# Side-chain changes in a minibinder against UPF0102 protein HY845_03600

The target was UPF0102 protein HY845_03600 from Candidatus Berkelbacteria.

Target sequence: MTKVRKSLGRVGETLAAKLLQKKGHQILALNLRSKLGEIDILSKEGRTIVVTEVKTKTSDFFGAAIEMITPVKQRKLVLLTHHLQAQYKTNNVRIDVVAVDNAGSEPRLTHHKGVIEYHG

Starting binder: LEDVDVERYYPGDPTSRRIFRDFVRNLRELYRAFREEVADSPNGEELVRRFERAYERFVEGVLRPARRGEPTDDPFLFAYRELFRLLQ

Co-folded model of the target and the binder:
């Protein structure tokens, strides 16, 4: 089951990328690795660079979208936004979550825009 | 599983083609893992056939809407649902 669950998770991430594409995002990268951490999906919506974390839920957790990202990961994502601002020469960087909700009888994707507040 | 020539799909749209390629690759990896997991199961052959049928429906679902430009169900989500059910 561990290999099966891992592979199913990767399928879920690709599904989230397709959702964002249907919403007009230009997908720039999938599963981007760096010293500051991994980005599940990097995309562009208009002039905004968007970092999207994909979270798969099989329970009835209904907390705020920010709670889907650990405080440690949130801190790493903020550092990543500063790097991306410099790389793409823009202040317009946003962090989103796509939740793959498996709690019901059928999977459902929910896109949460701008889930991390930061001041920098 | 039937090989899919992913390079023939989404002409002029390399991003969609890459997403499709990754999806197919991930499904084929999942098939191999699933087949190994159920190899000694009493109903393993039936479970493998169910996976194969879900894969075929996904491939056909992508091909048919792309050819006709018709609105249709999301075949990517359909494949994910079928695989989730198999893990129950």
């Amino acid at each position: 089951m561990t290999k099966v669950r891992k592979s199913l998770g990767r399928v879920g991430e690709t599904l989230a990328a397709k959702l964002l594409q249907k919403k007009g995002h230009q997908i720039l990268a999938l599963n981007l690795r760096s010293k500051l951490g991994e980005i599940d999906i990097l995309s562009k919506e208009g002039r905004t660079i968007v970092v999207t974390e994909v979270k798969t839920k099989t329970s009835d957790f209904f907390g705020a979208a920010i709670e889907m990202i650990t405080p440690v990961k949130q801190r790493k994502l903020v550092l990543l936004t500063h790097h991306l601002q410099a790389q793409y020469k823009t202040n317009n960087v946003r962090i989103d979550v796509v939740a793959v909700d498996n709690a019901g009888s059928e999977p459902r994707l929910t896109h949460h825009k701008g889930v991390i507040e930061y001041h920098g | 599983l039937e090989d899919v020539d992913v390079e023939r799909y989404y002409p002029g749209d390399p991003t969609s083609r890459r997403i499709f390629r990754d999806f197919v690759r991930n499904l084929r990896e999942l098939y191999r893992a699933f087949r190994e997991e159920v190899a000694d199961s009493p109903n393993g052959e039936e479970l493998v056939r169910r996976f194969e049928r879900a894969y075929e429906r996904f491939v056909e679902g992508v091909l048919r809407p792309a050819r006709r430009g018709e609105p249709t169900d999301d075949p990517f989500l359909f494949a994910y649902r079928e695989l989730f059910r198999l893990l129950q």

Every structure and outcome here was computed, and no binding was measured.

## Binder helix 1 and the preceding loop

Variant 1 made two changes to the binder, Y10M and I19F. Y10, in a loop, had grazed target K18, while I19 on helix 1 had packed against target A17 and I27. The variant came out far behind its parent sequence, the starting binder, in the prediction, and no reliable binding pose emerged. A rigid ring may have been too bulky at position 19, although the loop change could also have contributed.

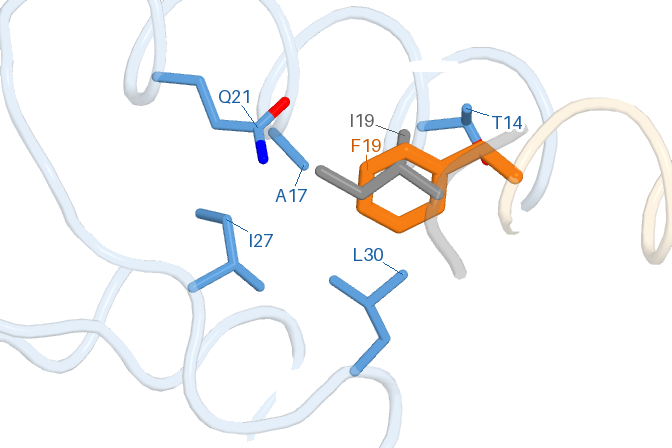
I19F near target T14, A17, Q21, I27 and L30, with the old side chain gray, the new one orange and target residues blue. Only one of the repeated predictions is pictured each time, with dashes for its possible hydrogen bonds; a bond that most other predictions lack is treated as absent in the text.

Variant 2, E29D, shortened a helix 1 acid that had only brushed target S7. It came out level with the parent sequence, which was kept. The aspartate brushed the same serine, so side-chain length probably mattered little at this edge.

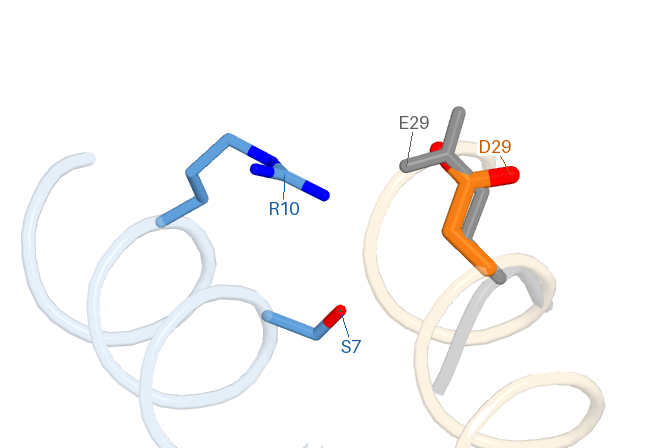
E29D beside target S7 and R10.

Variant 3 paired S16N with F23M. S16 had hydrogen-bonded to target Q21, and F23 had rested on target V11 and T14. The prediction put the pair behind. The asparagine bonded to target K18 as well as Q21, and the methionine added target L15, but binder I19 lost target A17. Extra contacts did not help, perhaps because a flexible methionine supported the interface less well than a ring.

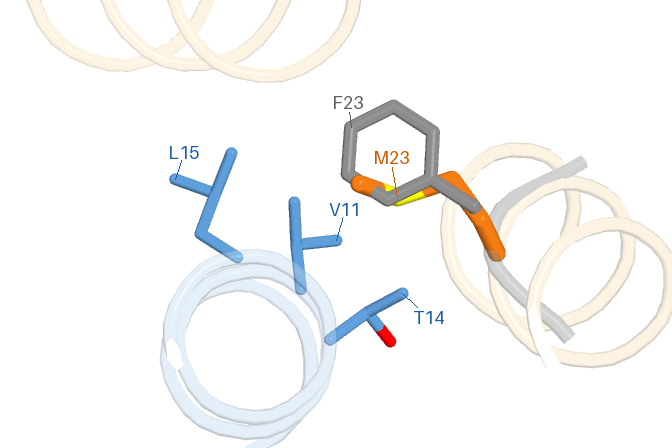
F23M with target V11, T14 and L15.

Variant 4 combined R18L and F23N. R18 had held no consistent target contact, whereas F23 had covered target V11 and T14. This one came out far behind, with no dependable pose predicted. Putting a small polar amide against those methyl-bearing side chains was the likelier cause, though it was not tested alone.

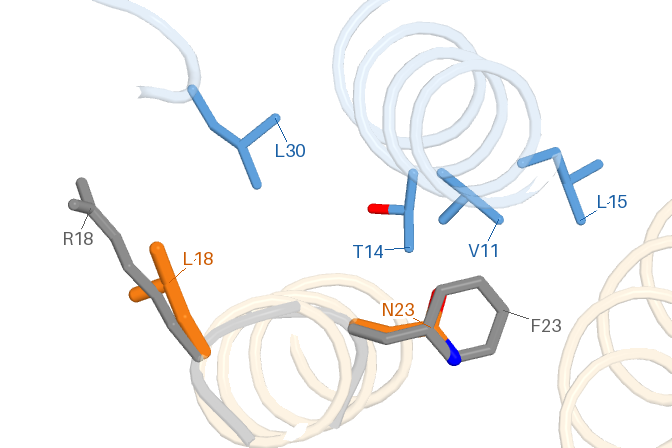
F23N and R18L with target V11, T14, L15 and L30.

Variant 5 carried I19N, F23L and L87I. I19 had lain against target A17 and I27, F23 against target V11 and T14, and L87, on helix 3, against target V4 and L8. In the prediction it fell behind. The asparagine traded its packing for a hydrogen bond to target Q21, the leucine held only target T14, and the isoleucine kept L87's partners. Helix 3 contacts also rearranged, and binder Y80 lost its bond to target N102. Thinner nonpolar packing along helix 1 plausibly explained part of the setback.

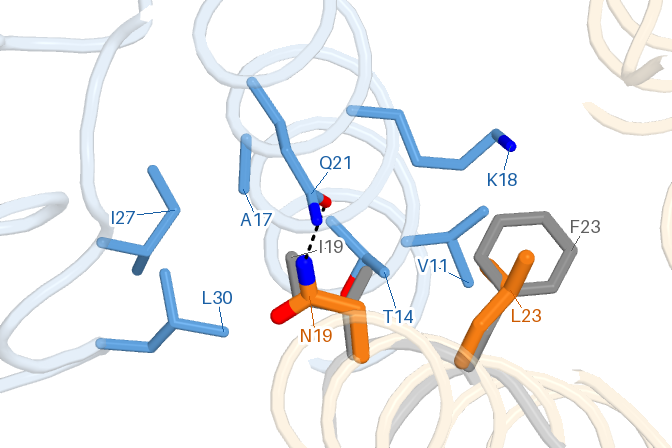
I19N and F23L among target V11, T14, A17, K18, Q21, I27 and L30.

Variant 6 introduced D13N, E29P and L30A. D13, in the loop, had skimmed target Q21, E29 had skimmed target S7, and binder L30 had packed on target V4 and S7. The variant came out behind. The binder shifted, all the new side chains made only glancing contact, and binder S16 lost its bond to target Q21. Proline tends to disrupt a helix, and alanine could not fill a leucine's space, so either might have unsettled the pose.

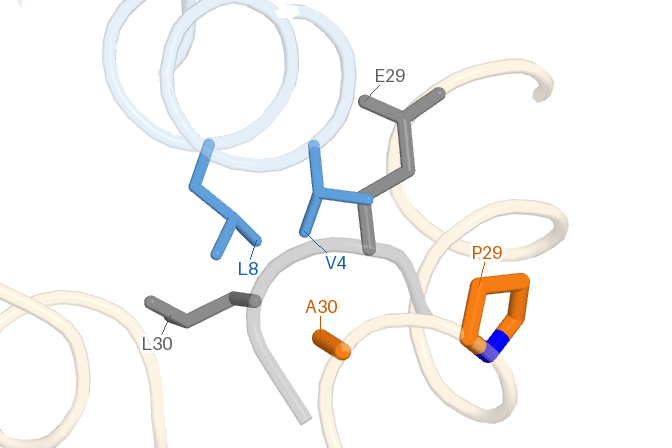
L30A and E29P near target V4 and L8, with the old binder superimposed on the new pose.

## The faces of helices 1 and 3

Variant 7 made I19A, L27F and F84L. I19 had contacted target A17 and I27, L27 target V11, and F84, on helix 3, target N102. The prediction left it about even, and the starting binder remained the parent sequence. In a shifted pose, the alanine grazed target T14 and L30, the new phenylalanine had no steady partner, and the leucine reached target L8 and N102. Fresh contacts, including a hydrogen bond from binder D13 to target Q21, may have offset the lost packing.

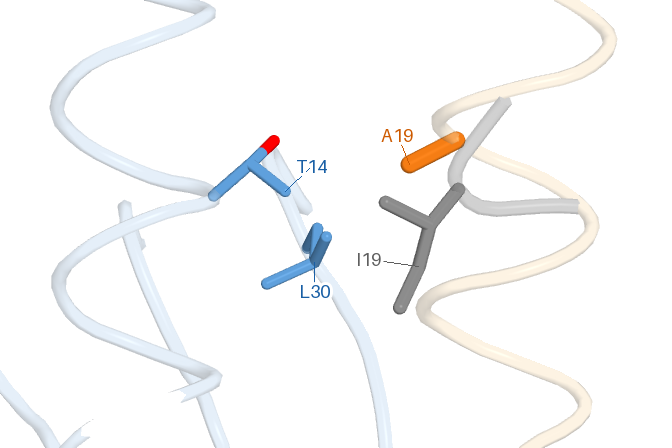
I19A near target T14 and L30, with the old binder overlaid on the new pose.

Variant 8 brought together I19L, Y80F and F84A. Beyond I19's contacts with target A17 and I27 and F84's with target N102, this involved Y80, which had nestled among target L8, V11, G12, L15, V100 and P107 and hydrogen-bonded to N102. It came out neither ahead nor behind and was not kept. The phenylalanine lost that bond along with target L8 and G12, and the alanine hardly reached target N102. The leucine added target K18 and L30, possibly compensating.

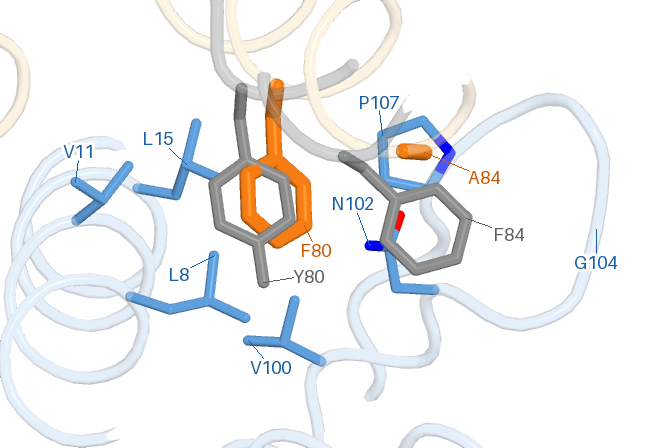
Y80F and F84A with target L8, V11, L15, V100, N102, G104 and P107.

Variant 9 changed helix 1 with R18F and A33N. R18 had lacked a steady partner, and A33 had sat against target K3 and V4. The pair came out ahead in the prediction and became the parent sequence. F18 lay on target I27 and L30, exposed nonpolar side chains in a strand, while N33 kept the alanine's contacts and hydrogen-bonded to target S7. Binder D22 and F34 also picked up packing. Both changes suited their surroundings, so neither could take sole credit.

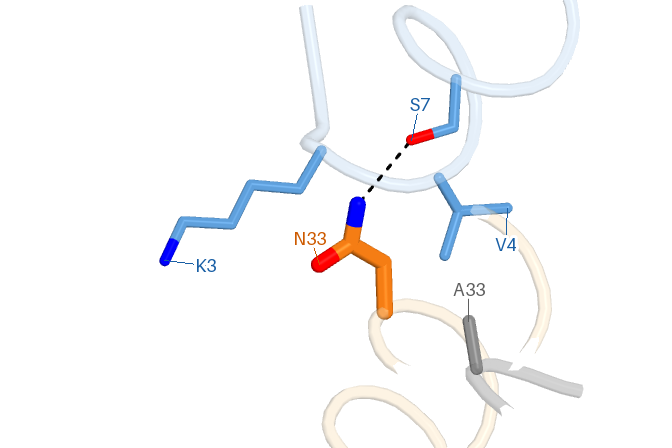
A33N beside target K3, V4 and S7.

Variant 10 applied S16D, L77R and Y80F. In the new parent sequence, S16 had bonded to target K18 and Q21, L77 had touched target P107, and Y80 had filled its pocket and bonded to target N102. The prediction placed it far behind. The aspartate formed a salt bridge with target K18, and the arginine bonded to the backbone of target P107 and touched L15. However, the phenylalanine lost the bond to target N102 and the contact with V100. Burying new charges may have cost more than their interactions returned.

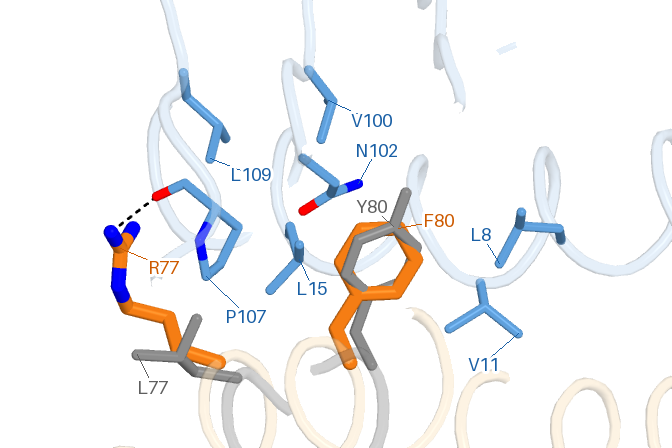
Y80F and L77R with target L8, V11, L15, V100, N102, P107 and L109.

Variant 11 made three polar swaps on helix 1: D22Q, N26D and E37Q. The old residues had leaned on target L30, R10 and V4, respectively. It came out ahead, and all three changes were carried forward. Each position kept its partner, and binder L77 regained contact with target L15, so the contacts offered little explanation. Removing charges beside nonpolar residues and placing an acid near target R10 may have helped, though no salt bridge appeared there.

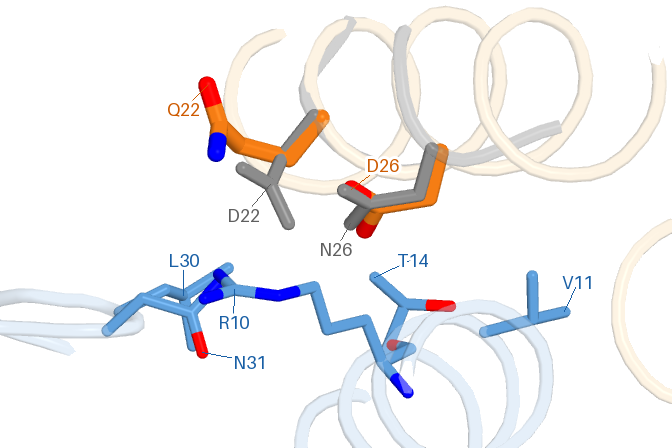
N26D and D22Q with target R10, V11, T14, L30 and N31.

## Helix 3 and the target's N102–P107 loop

Variant 12 was Y80F alone. The tyrosine had packed among target L8, V11, G12, L15, V100, N102 and P107, with a hydrogen bond to N102. The change came out behind in the prediction. Without the hydroxyl, the ring lost target L8, V11 and N102, suggesting that the bond helped seat it. The even result of variant 8 may therefore have reflected compensation by its other changes, or its different parent sequence.

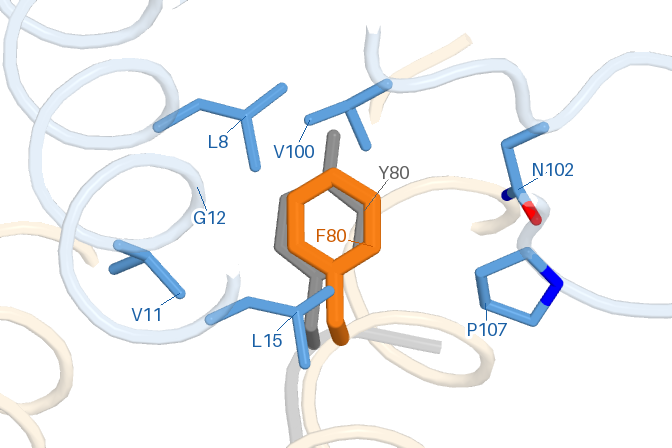
Y80F among target L8, V11, G12, L15, V100, N102 and P107.

Variant 13 combined F18L, R81N and F84V. F18 had touched target L30, R81 had packed on target E106 and P107 with a salt bridge to E106, and F84 had touched target N102. It came out roughly level, leaving the parent sequence unchanged. The leucine kept target L30, the asparagine exchanged the salt bridge for a bond to the backbone of target S105, and the valine met target L8 and N102. These positions seemed to accept alternatives. The tolerance of leucine at 18 also pointed to F23N as the trouble in variant 4.

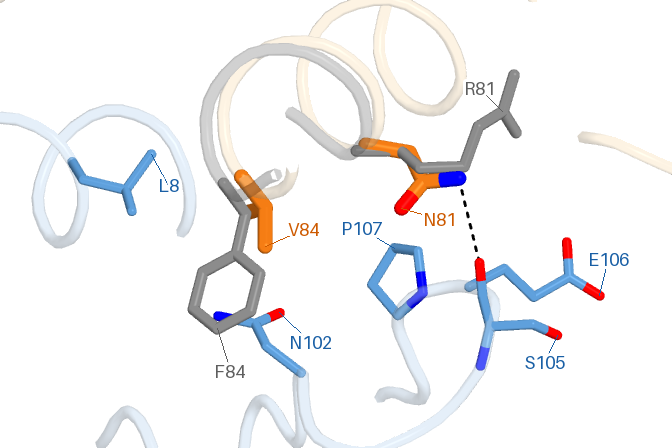
R81N and F84V with target L8, N102, S105, E106 and P107.

## Along the length of helix 1

Variant 14 introduced L30R and Q37K. Binder L30 had packed against target V4, S7 and L8, and Q37 against target V4. The variant came out far behind, and the prediction settled on no trustworthy pose. Both changes brought positive charge toward a target helix already carrying K3, R5 and R10, and one removed a nonpolar contact. Repulsion and lost packing were both plausible causes.

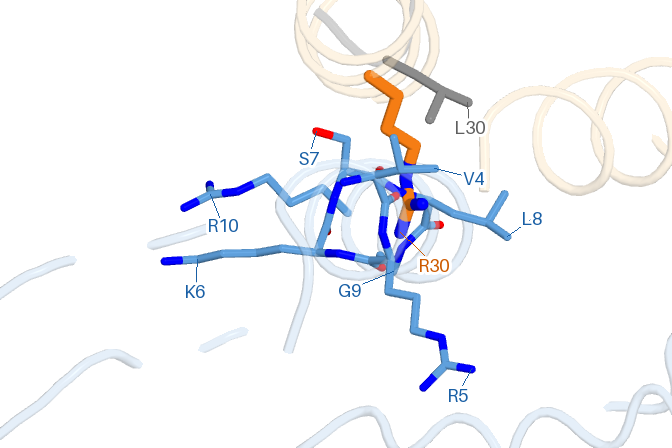
L30R beside target residues V4 through R10, with the variant superimposed on the earlier design's pose.

Variant 15 was the single change I19Q, at a residue that had packed on target T14, A17, K18 and I27. The prediction put it far behind. The glutamine only skimmed those residues, along with target Q21 and L30. Since leucine and even alanine had appeared in level variants, and asparagine in one that fell behind, this site probably disfavored a polar amide more than a loss of size.

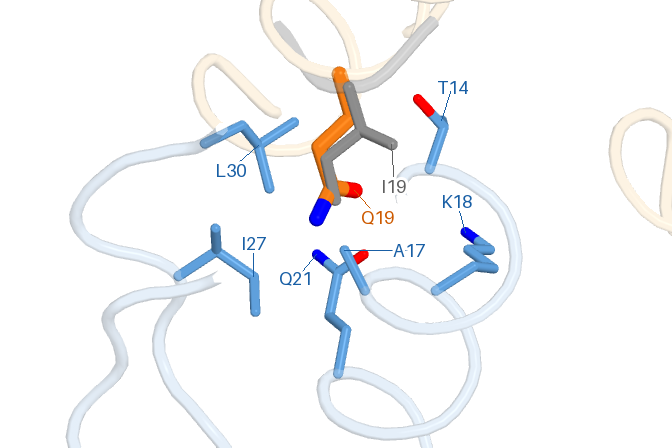
I19Q among target T14, A17, K18, Q21, I27 and L30.

Variant 16, T15Q, replaced a threonine that had rested on target I27. It came out ahead in the prediction and became the parent sequence. The glutamine packed on target Q26 and I27 and hydrogen-bonded to the I27 backbone. Binder F18 also gained target I27 and A29, and binder I19 gained target Q21. The longer side chain apparently reached an available backbone group on the strand and helped its neighbors settle.

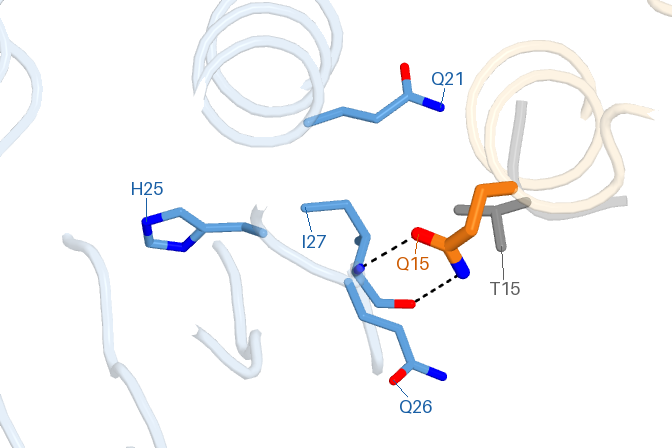
T15Q with target Q21, H25, Q26 and I27.

Variant 17 made S16Q, F34L and Q37L. S16 had hydrogen-bonded to target K18 and Q21, while F34 and Q37 had both touched target V4. This set came out behind. The glutamine lost both bonds, L34 kept target V4, and L37 only brushed target M1 and V4. Serine's short reach may have fitted best, since asparagine and aspartate had also appeared in variants that fell behind despite making bonds.

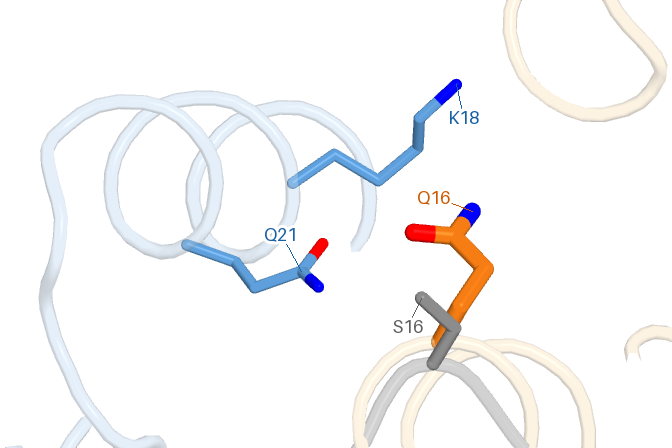
S16Q beside target K18 and Q21.

Variant 18 paired D26F with F84H. D26 had lain against target R10, and F84 against target N102. In the prediction it came out about even and was not adopted. The phenylalanine spread over target R10, V11 and T14, and the histidine bonded to target N102. Meanwhile binder F18 lost target L30 and binder Q22 lost target T14, so gains and losses may have cancelled.

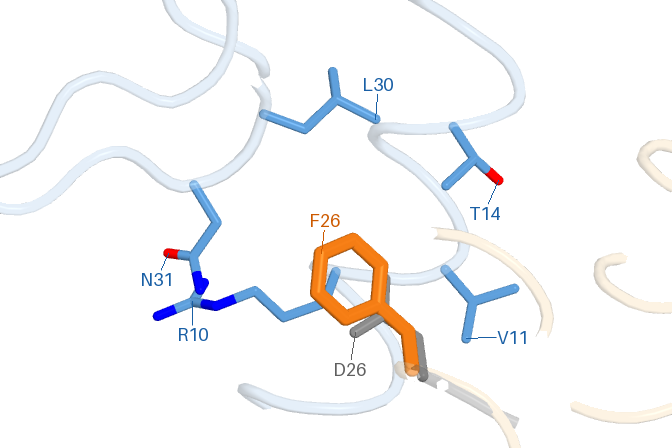
D26F with target R10, V11, T14, L30 and N31.

## What the target wants from a binder

The best design was variant 16, which came out far ahead of the starting binder, with a confidently predicted interface. It carried T15Q, R18F, D22Q, N26D, A33N and E37Q.

Final binder: LEDVDVERYYPGDPQSRFIFRQFVRDLRELYRNFREQVADSPNGEELVRRFERAYERFVEGVLRPARRGEPTDDPFLFAYRELFRLLQ

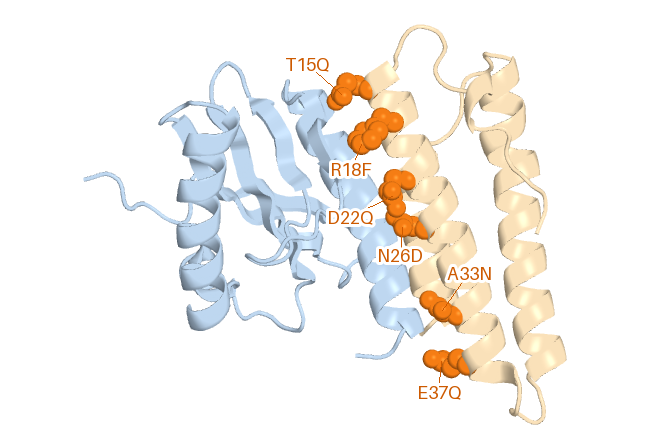
The whole final complex, with the target pale blue, the binder pale orange and side chains that differ from the start as orange spheres.

The predictions favored a nonpolar core running along the target's first helix. That meant an aliphatic residue at binder position 19 against target A17 and I27, phenylalanine at 23 over target V11 and T14, and leucine at 30 against target V4 and L8. On helix 3, they favored tyrosine at 80, with its ring in the pocket by target L15 and V100 and its hydroxyl available to N102. Evidence for positions 19 and 80 included single changes, whereas 23 and 30 were only changed in combination.

Around that core, the predictions favored glutamine at binder position 15, reaching the backbone of target I27. With less certainty, they favored serine at 16 for target K18 and Q21, a nonpolar residue at 18 over target L30, asparagine at 33 for target S7, and neutral amides at 22 and 37. Positions 26, 81 and 84 appeared more forgiving, as did a shorter acid at 29.

They disfavored polar amides at binder positions 19 and 23, loss of the Y80 hydroxyl, and added positive charge facing the target's basic N-terminal helix. New hydrogen bonds or salt bridges did not reliably improve predicted binding when they came with lost core packing.